# Mutating a nanobody against bacterial glutaredoxin

The starting design was a 114-residue nanobody that sat against a bacterial glutaredoxin using all three CDR loops and one face of its framework. All structures and effects on binding were computed, not measured.

Target sequence: MSTQTPEITIYSTAVCPYCVAAKNFLKSKGRTWNEVRIDLDPAEREKMMALTRRTSVPQIFVGEVHVGGYDDMMALHRAGKLEPLFAGQGA

Starting nanobody: QVQLQESGGGLVQAGGSLRLSCAASGSVSNIREMGWYRQAPGKQREFVAISFKRRKVPAGSVKGRFTISRDNAKNTVYLQMNSLEPEDTAVYYCNVRARNRQYWGQGTQVTVSA

This is the structural model for those sequences.
Amino acid sequence: MSTQTPEITIYSTAVCPYCVAAKNFLKSKGRTWNEVRIDLDPAEREKMMALTRRTSVPQIFVGEVHVGGYDDMMALHRAGKLEPLFAGQGA
Amino acid sequence: QVQLQESGGGLVQAGGSLRLSCAASGSVSNIREMGWYRQAPGKQREFVAISFKRRKVPAGSVKGRFTISRDNAKNTVYLQMNSLEPEDTAVYYCNVRARNRQYWGQGTQVTVSA
């Protein structure tokens, strides 16, 4: 769908092993991300919950596509579906 | 650098309506999301609504009463507030995210009298 590489957004907290794992994985793929710290801004936690219907971190977006948490992202990766999403082919 | 100009606040009786506007200028090509937050005296700032590319998502507390819309050609976001209640009284802030940066407006006061 998009011809541009979508930006990645991670909702996170300071103490969050799965957030660290998600960031390390993204770094290994040469990707950067926008980080939203919900422990620093309660309004951002409200926003994350409204967007995802989830209360846990990490929550990962590729463009406007909600990937889910770390396990969800890794499941897409193992299925070969994550790389097309990074390239903007996520529809 | 993104500059934000809010307008449309004021005093209204309960049950009334207001429409807030926020126009973005400056380096607007990288704007990814535009939205609204509010803060009542003595309370923490709370999320109101966001326009996230093609998605428009209100907070649960205002769902059905407030509608966010966006004019990308004008880089302007709107908040239509209907069925206003005294508990909606707050300073409403426009927020824009461009890449890794957030930009905040100076806020516009909305006061809902009983």

Numbering runs sequentially along each chain, without an antibody scheme. The binder's Tyr37, Phe47, Ile50 and Val57 lay along a target helix spanning Pro42 to Leu51. Around them, binder Arg32, Glu33, Arg45, Arg54 and Arg97 formed salt bridges with target Glu7, Lys47, Asp41, Glu64 and Glu44, respectively. This design was the initial reference, the best so far, on which each variant was built and against which it was judged.

## Lysine in place of Arg55

After lysine replaced Arg55 in CDR2, predicted affinity was about the same. Both positively charged side chains donated a hydrogen bond to the backbone of target Leu51, so either apparently served. Like every neutral mutation, this one was not carried forward.

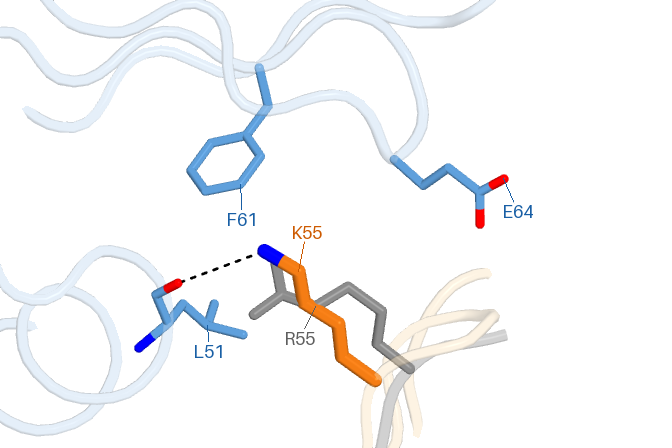
Lysine (orange) in place of Arg55 (gray), with target Leu51, Phe61 and Glu64 (blue). Dashes in these pictures mark polar contacts in a single prediction; the description keeps to bonds found in a majority of the models.

## Arginine in place of Gln102

With arginine in place of Gln102 in CDR3, modelled binding was essentially unchanged. Glutamine had only grazed target Glu44, whereas arginine formed salt bridges with it and Asp41. However, it also approached the target's positive Lys47, while binder Arg97 lost its bridge to Glu44 and Arg32 its hydrogen bond to target Thr9. Gains and losses may have cancelled.

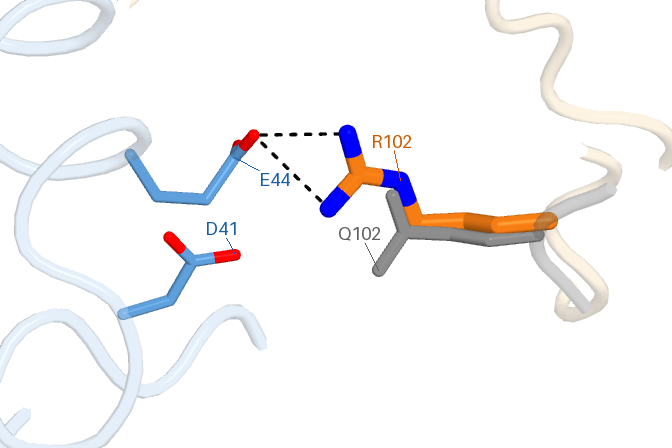
Arginine in place of Gln102, with target Asp41 and Glu44.

## Tyrosine in place of Arg99

The computed result for tyrosine in place of Arg99 was much the same binding. Both CDR3 side chains merely brushed target Glu7 and Asn34, so the ring found little to rest on. Binder Arg32 and Arg97 again lost their links to target Thr9 and Glu44.

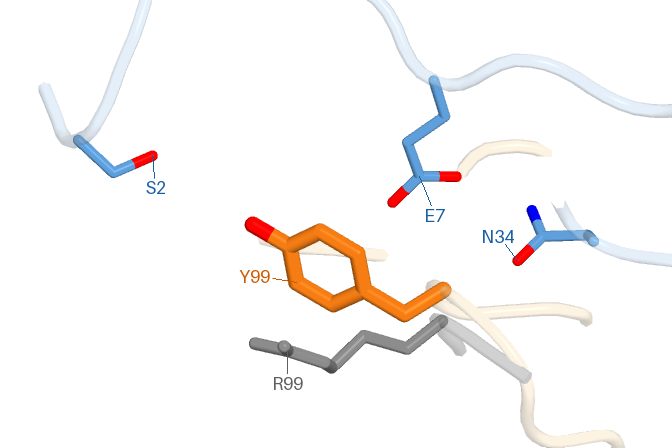
Tyrosine in place of Arg99, with target Ser2, Glu7 and Asn34.

## Methionine in place of Arg97

The form with methionine in place of Arg97 was predicted to grip about as tightly as the reference. This CDR3 arginine had paired with target Glu44 while sitting near Lys47, and methionine only skimmed target Asn34. Removing the charge probably gave up an attraction and a repulsion together.

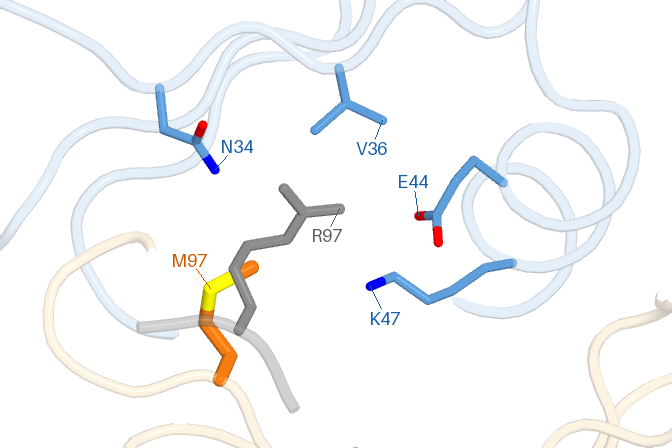
Methionine in place of Arg97, with target Asn34, Val36, Glu44 and Lys47.

## Valine in place of Arg97

Once valine replaced Arg97, binding was expected to stay level. The short side chain made no lasting target contact, and binder Phe52 came away from target Phe61. In this background, the salt bridge to Glu44 seemed dispensable.

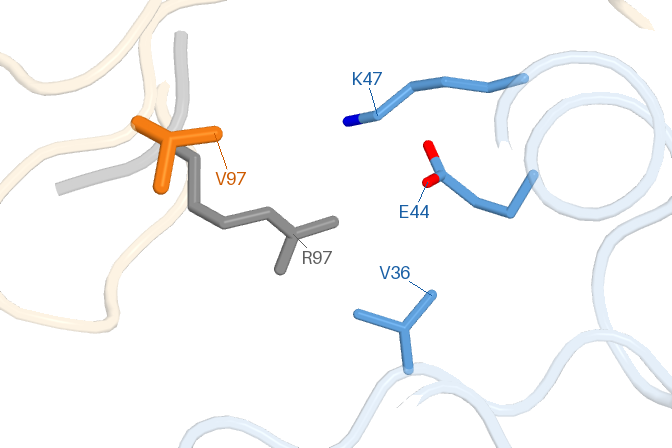
Valine in place of Arg97, with target Val36, Glu44 and Lys47.

## Isoleucine in place of Phe52

Isoleucine in place of Phe52 in CDR2 appeared neutral in the prediction. The ring had rested against target Phe61 and Glu64, and isoleucine kept Glu64 but exchanged Phe61 for Leu51, plausibly an even trade of hydrophobic partners. Binder Arg32 lost its hydrogen bond to target Thr9.

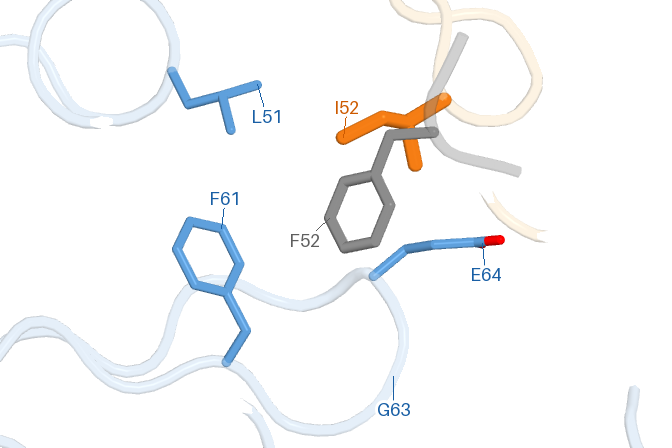
Isoleucine in place of Phe52, with target Leu51, Phe61, Gly63 and Glu64.

## Histidine in place of Gln102

After histidine replaced Gln102, computed affinity hardly moved. The glancing contact with target Glu44 disappeared, and histidine found no steady partner. Shifts elsewhere, including a new salt bridge from binder Arg97 to target Glu7 and lost contacts with target Thr9 and Phe61, brought no net benefit.

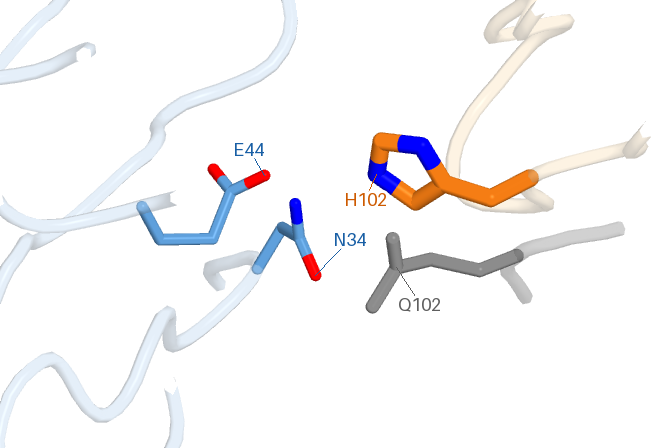
Histidine in place of Gln102, with target Asn34 and Glu44.

## Phenylalanine in place of Arg99

With phenylalanine in place of Arg99, predicted binding remained close to the reference. A fleeting contact with target Glu7 became a backbone hydrogen bond, which needs no aromatic ring, while binder Arg97 lost its bridge to target Glu44.

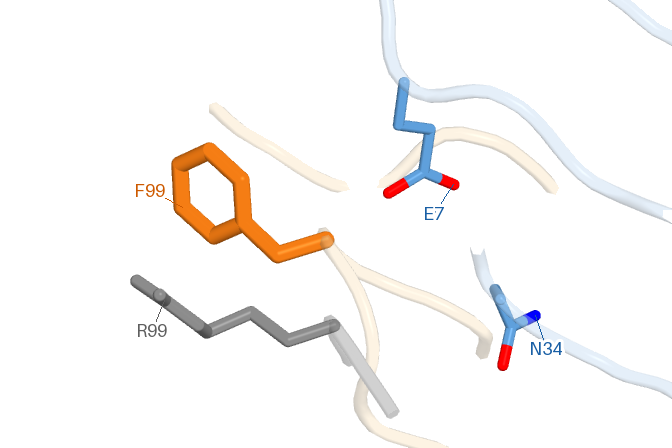
Phenylalanine in place of Arg99, with target Glu7 and Asn34.

## Isoleucine in place of Arg97

Computed binding was essentially unaltered for isoleucine in place of Arg97. It gave up the bridge to target Glu44 and just reached Lys47, again suggesting that the charge contributed little on balance. Elsewhere, binder Gln44 settled against target Pro42 as CDR2 lost some packing against target Phe61 and Glu64.

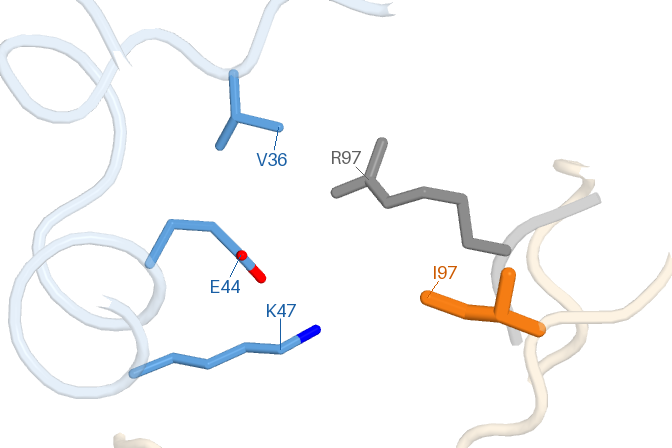
Isoleucine in place of Arg97, with target Val36, Glu44 and Lys47.

## Asparagine in place of Gln102

The form with asparagine in place of Gln102 was modelled as holding about equally tightly. The shorter amide no longer brushed target Glu44, a contact probably too marginal to matter.

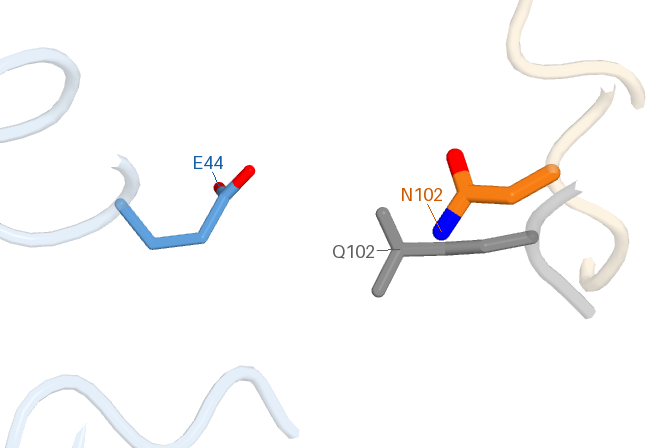
Asparagine in place of Gln102, with target Glu44.

## Lysine in place of Ile50

Once lysine replaced Ile50 in CDR2, binding was expected to fall far below the reference, and the mutation was discarded. Isoleucine had lain against target Lys47, whose long hydrocarbon stem suits a nonpolar neighbour. The variant could not be placed reliably on the target, leaving no new contacts to inspect. A likely explanation is that it sacrificed this packing and set one positive charge beside another.

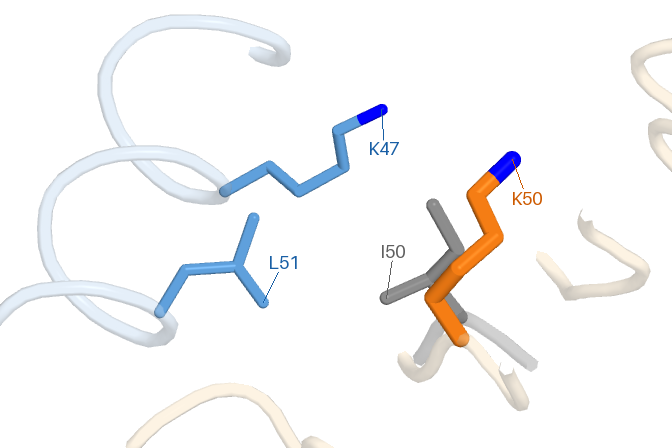
Lysine in place of Ile50, with target Lys47 and Leu51.

## Tryptophan in place of Val57

Tryptophan in place of Val57 in CDR2 appeared to make no difference to predicted binding. Valine had covered target Ala50, and the larger ring extended to Leu51. That gain may have been offset as binder Phe52, Lys53 and Arg97 lost contacts with target Phe61, Glu64 and Glu44, respectively.

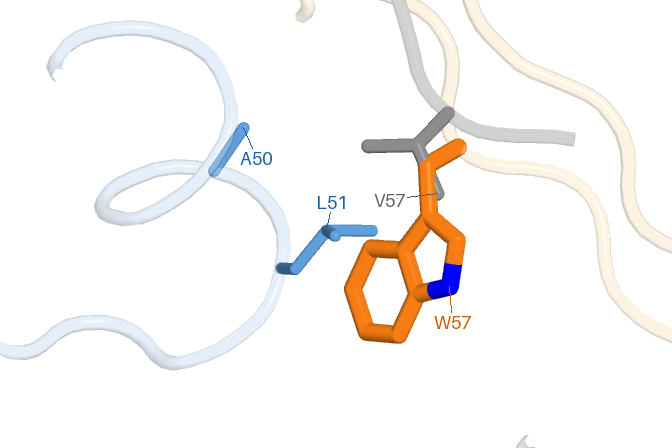
Tryptophan in place of Val57, with target Ala50 and Leu51.

## Methionine in place of Phe52

After methionine replaced Phe52, predicted affinity was higher, and this variant became the reference. Methionine left target Phe61 for Leu51 while staying against Glu64. Binder Lys53 traded its packing against Glu64 for a backbone hydrogen bond, and binder Asn100 eased away from target Asn34.

Isoleucine had reached the same partners without benefit, and the Lys53 bond had appeared in neutral variants, so contacts alone did not explain the gain. Perhaps a flexible, unbranched side chain fitted this surface better.

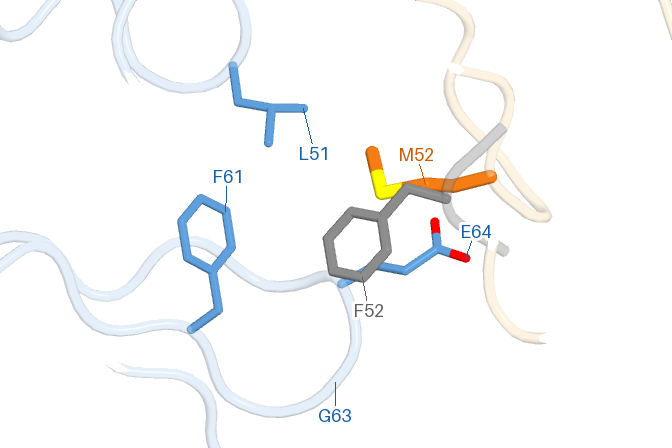
Methionine in place of Phe52, with target Leu51, Phe61, Gly63 and Glu64.

## Leucine in place of Asn100

With leucine in place of Asn100 in CDR3, modelled binding roughly matched the new reference. Asparagine had lightly touched target Glu7 and Asn34, and leucine sat more firmly against Asn34. A polar partner presumably offered little hydrophobic reward.

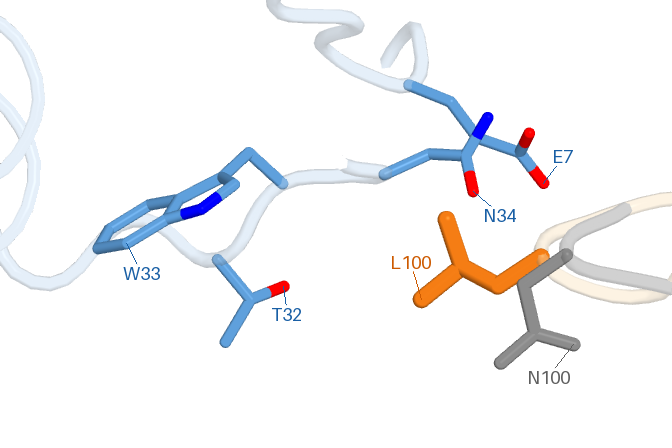
Leucine in place of Asn100, with target Glu7, Thr32, Trp33 and Asn34.

## Glycine in place of Arg54

The computed result for glycine in place of Arg54 was weaker binding, so arginine stayed. The backbone hydrogen bond to target Glu64 survived. Binder Arg97 lost its bridge to target Glu44, but that loss had been tolerated before. Glycine may instead have loosened CDR2 or removed a useful positive charge near Glu64.

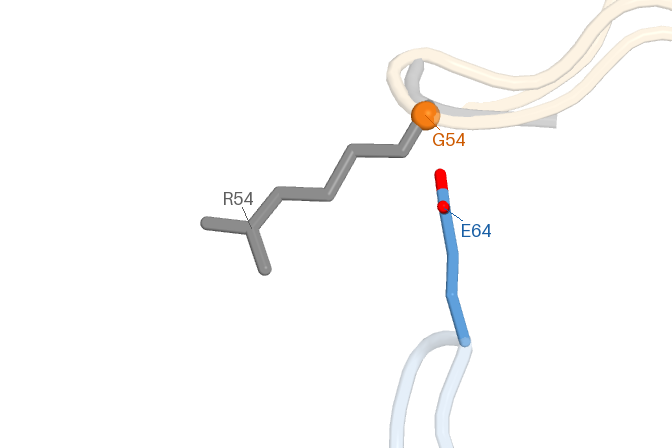
Glycine in place of Arg54, with target Glu64.

## Isoleucine in place of Arg97, alongside Met52

The form with isoleucine in place of Arg97 was predicted to grip about as tightly as the Met52 reference. The bridge to target Glu44 again gave way to a faint contact with Lys47. Possibly in compensation, binder Ile50 reached target Leu51, and binder Asn100 hydrogen-bonded to target Asn34.

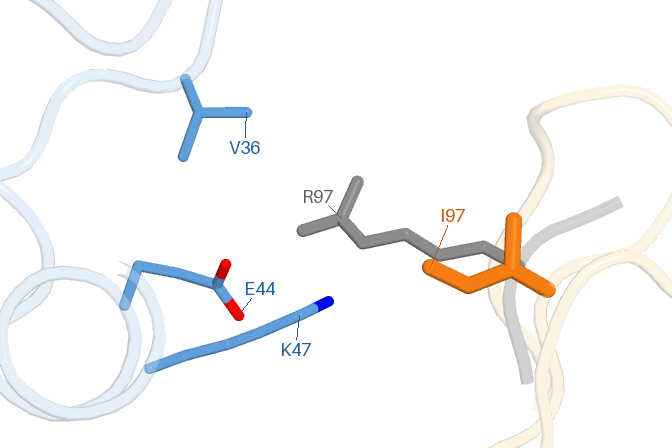
Isoleucine in place of Arg97, with target Val36, Glu44 and Lys47.

## Tryptophan in place of Arg97

Once tryptophan replaced Arg97, binding was expected to stay level with the reference. The ring leaned on target Asn34, in exchange for arginine's attraction to Glu44 and repulsion from Lys47. Binder Tyr37 gained packing against Glu44, while binder Phe47 lost its backbone hydrogen bond to target Glu46, apparently another even trade.

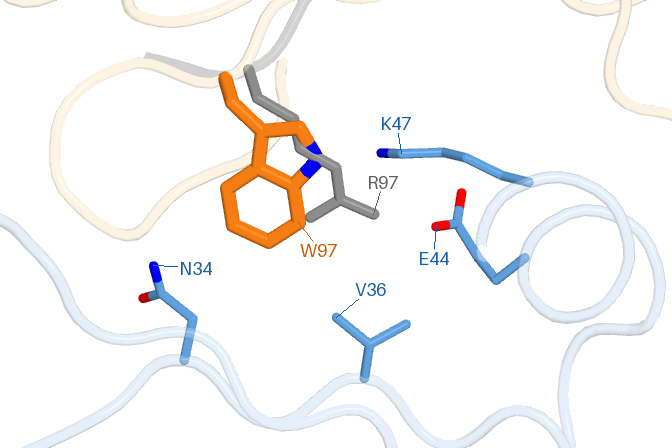
Tryptophan in place of Arg97, with target Asn34, Val36, Glu44 and Lys47.

## Asparagine in place of Arg101

Asparagine in place of Arg101 appeared to boost predicted binding, and it joined Met52 in the reference. Neither residue made steady contact with the target, so the effect was probably indirect. Binder Arg99 gained a salt bridge to target Glu7, Asn100 a hydrogen bond to the backbone of target Trp33, and Tyr37 packing against target Glu44. Removing a charge from the arginine-rich CDR3 may have let the loop settle more favourably.

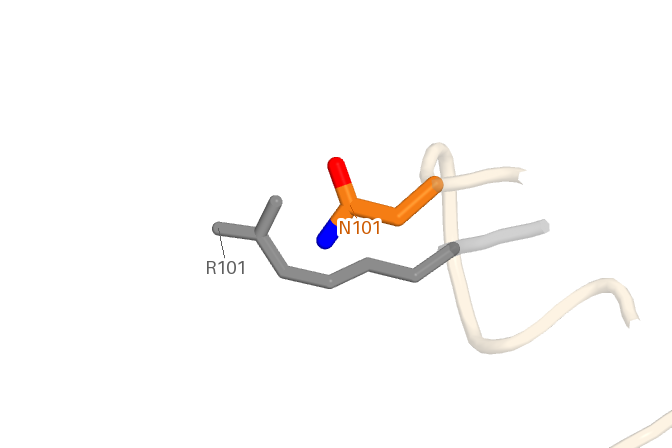
Asparagine in place of Arg101, with no target residue near enough to draw.

## Valine in place of Arg97, alongside Met52 and Asn101

After valine replaced Arg97 in this background, predicted affinity was lower, and arginine was retained. By now arginine rested against target Val36 as well as bridging to Glu44, and valine held neither. Binder Arg32 and Tyr37 also lost packing against target Asn34 and Glu44, and Arg99 lost its bridge to target Glu7. Since this mutation had earlier been neutral, Arg97 seemed to have become a support for the new CDR3 arrangement.

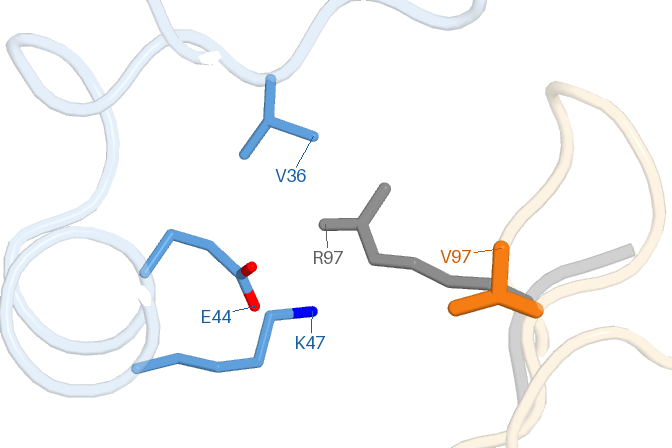
Valine in place of Arg97, with target Val36, Glu44 and Lys47.

## The final design and what the target favours

The best design carried methionine in place of Phe52 and asparagine in place of Arg101. Its predicted binding was far better than that of the starting design, although the interface was modelled with only moderate confidence.

Final nanobody: QVQLQESGGGLVQAGGSLRLSCAASGSVSNIREMGWYRQAPGKQREFVAISMKRRKVPAGSVKGRFTISRDNAKNTVYLQMNSLEPEDTAVYYCNVRARNNQYWGQGTQVTVSA

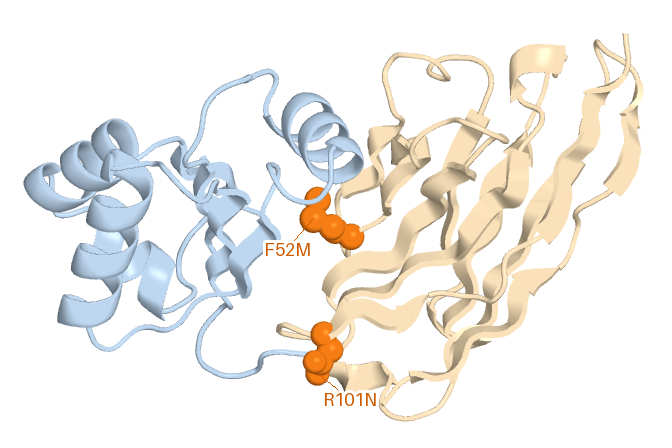
The final complex, with the target pale blue, the binder pale orange, and binder Met52 and Asn101 as orange spheres.

The predictions favoured covering the target helix from Ala43 to Leu51 with aromatic and aliphatic side chains, supplied by binder Tyr37, Phe47, Ile50 and Val57. Complementary charges surrounded this patch: binder Glu33 against target Lys47, Arg45 against Asp41, and Arg32 and Arg99 against Glu7. Of these, only positions 50, 57 and 99 were varied, and the latter two tolerated aromatic replacements in the starting design.

In CDR2, the preference was for flexible, nonpolar methionine at 52, next to a stretch making backbone hydrogen bonds to target Glu64. In CDR3, it was for small, neutral asparagine at 101, with Asn100 lying along target Trp33 to Glu35 and Arg97 reaching target Val36 and Glu44. Extra bulk at 57 or extra salt bridges from 102 brought no predicted gain. The changes to avoid were lysine at 50 above all, glycine at 54, and shortening Arg97 to valine once Asn101 was present.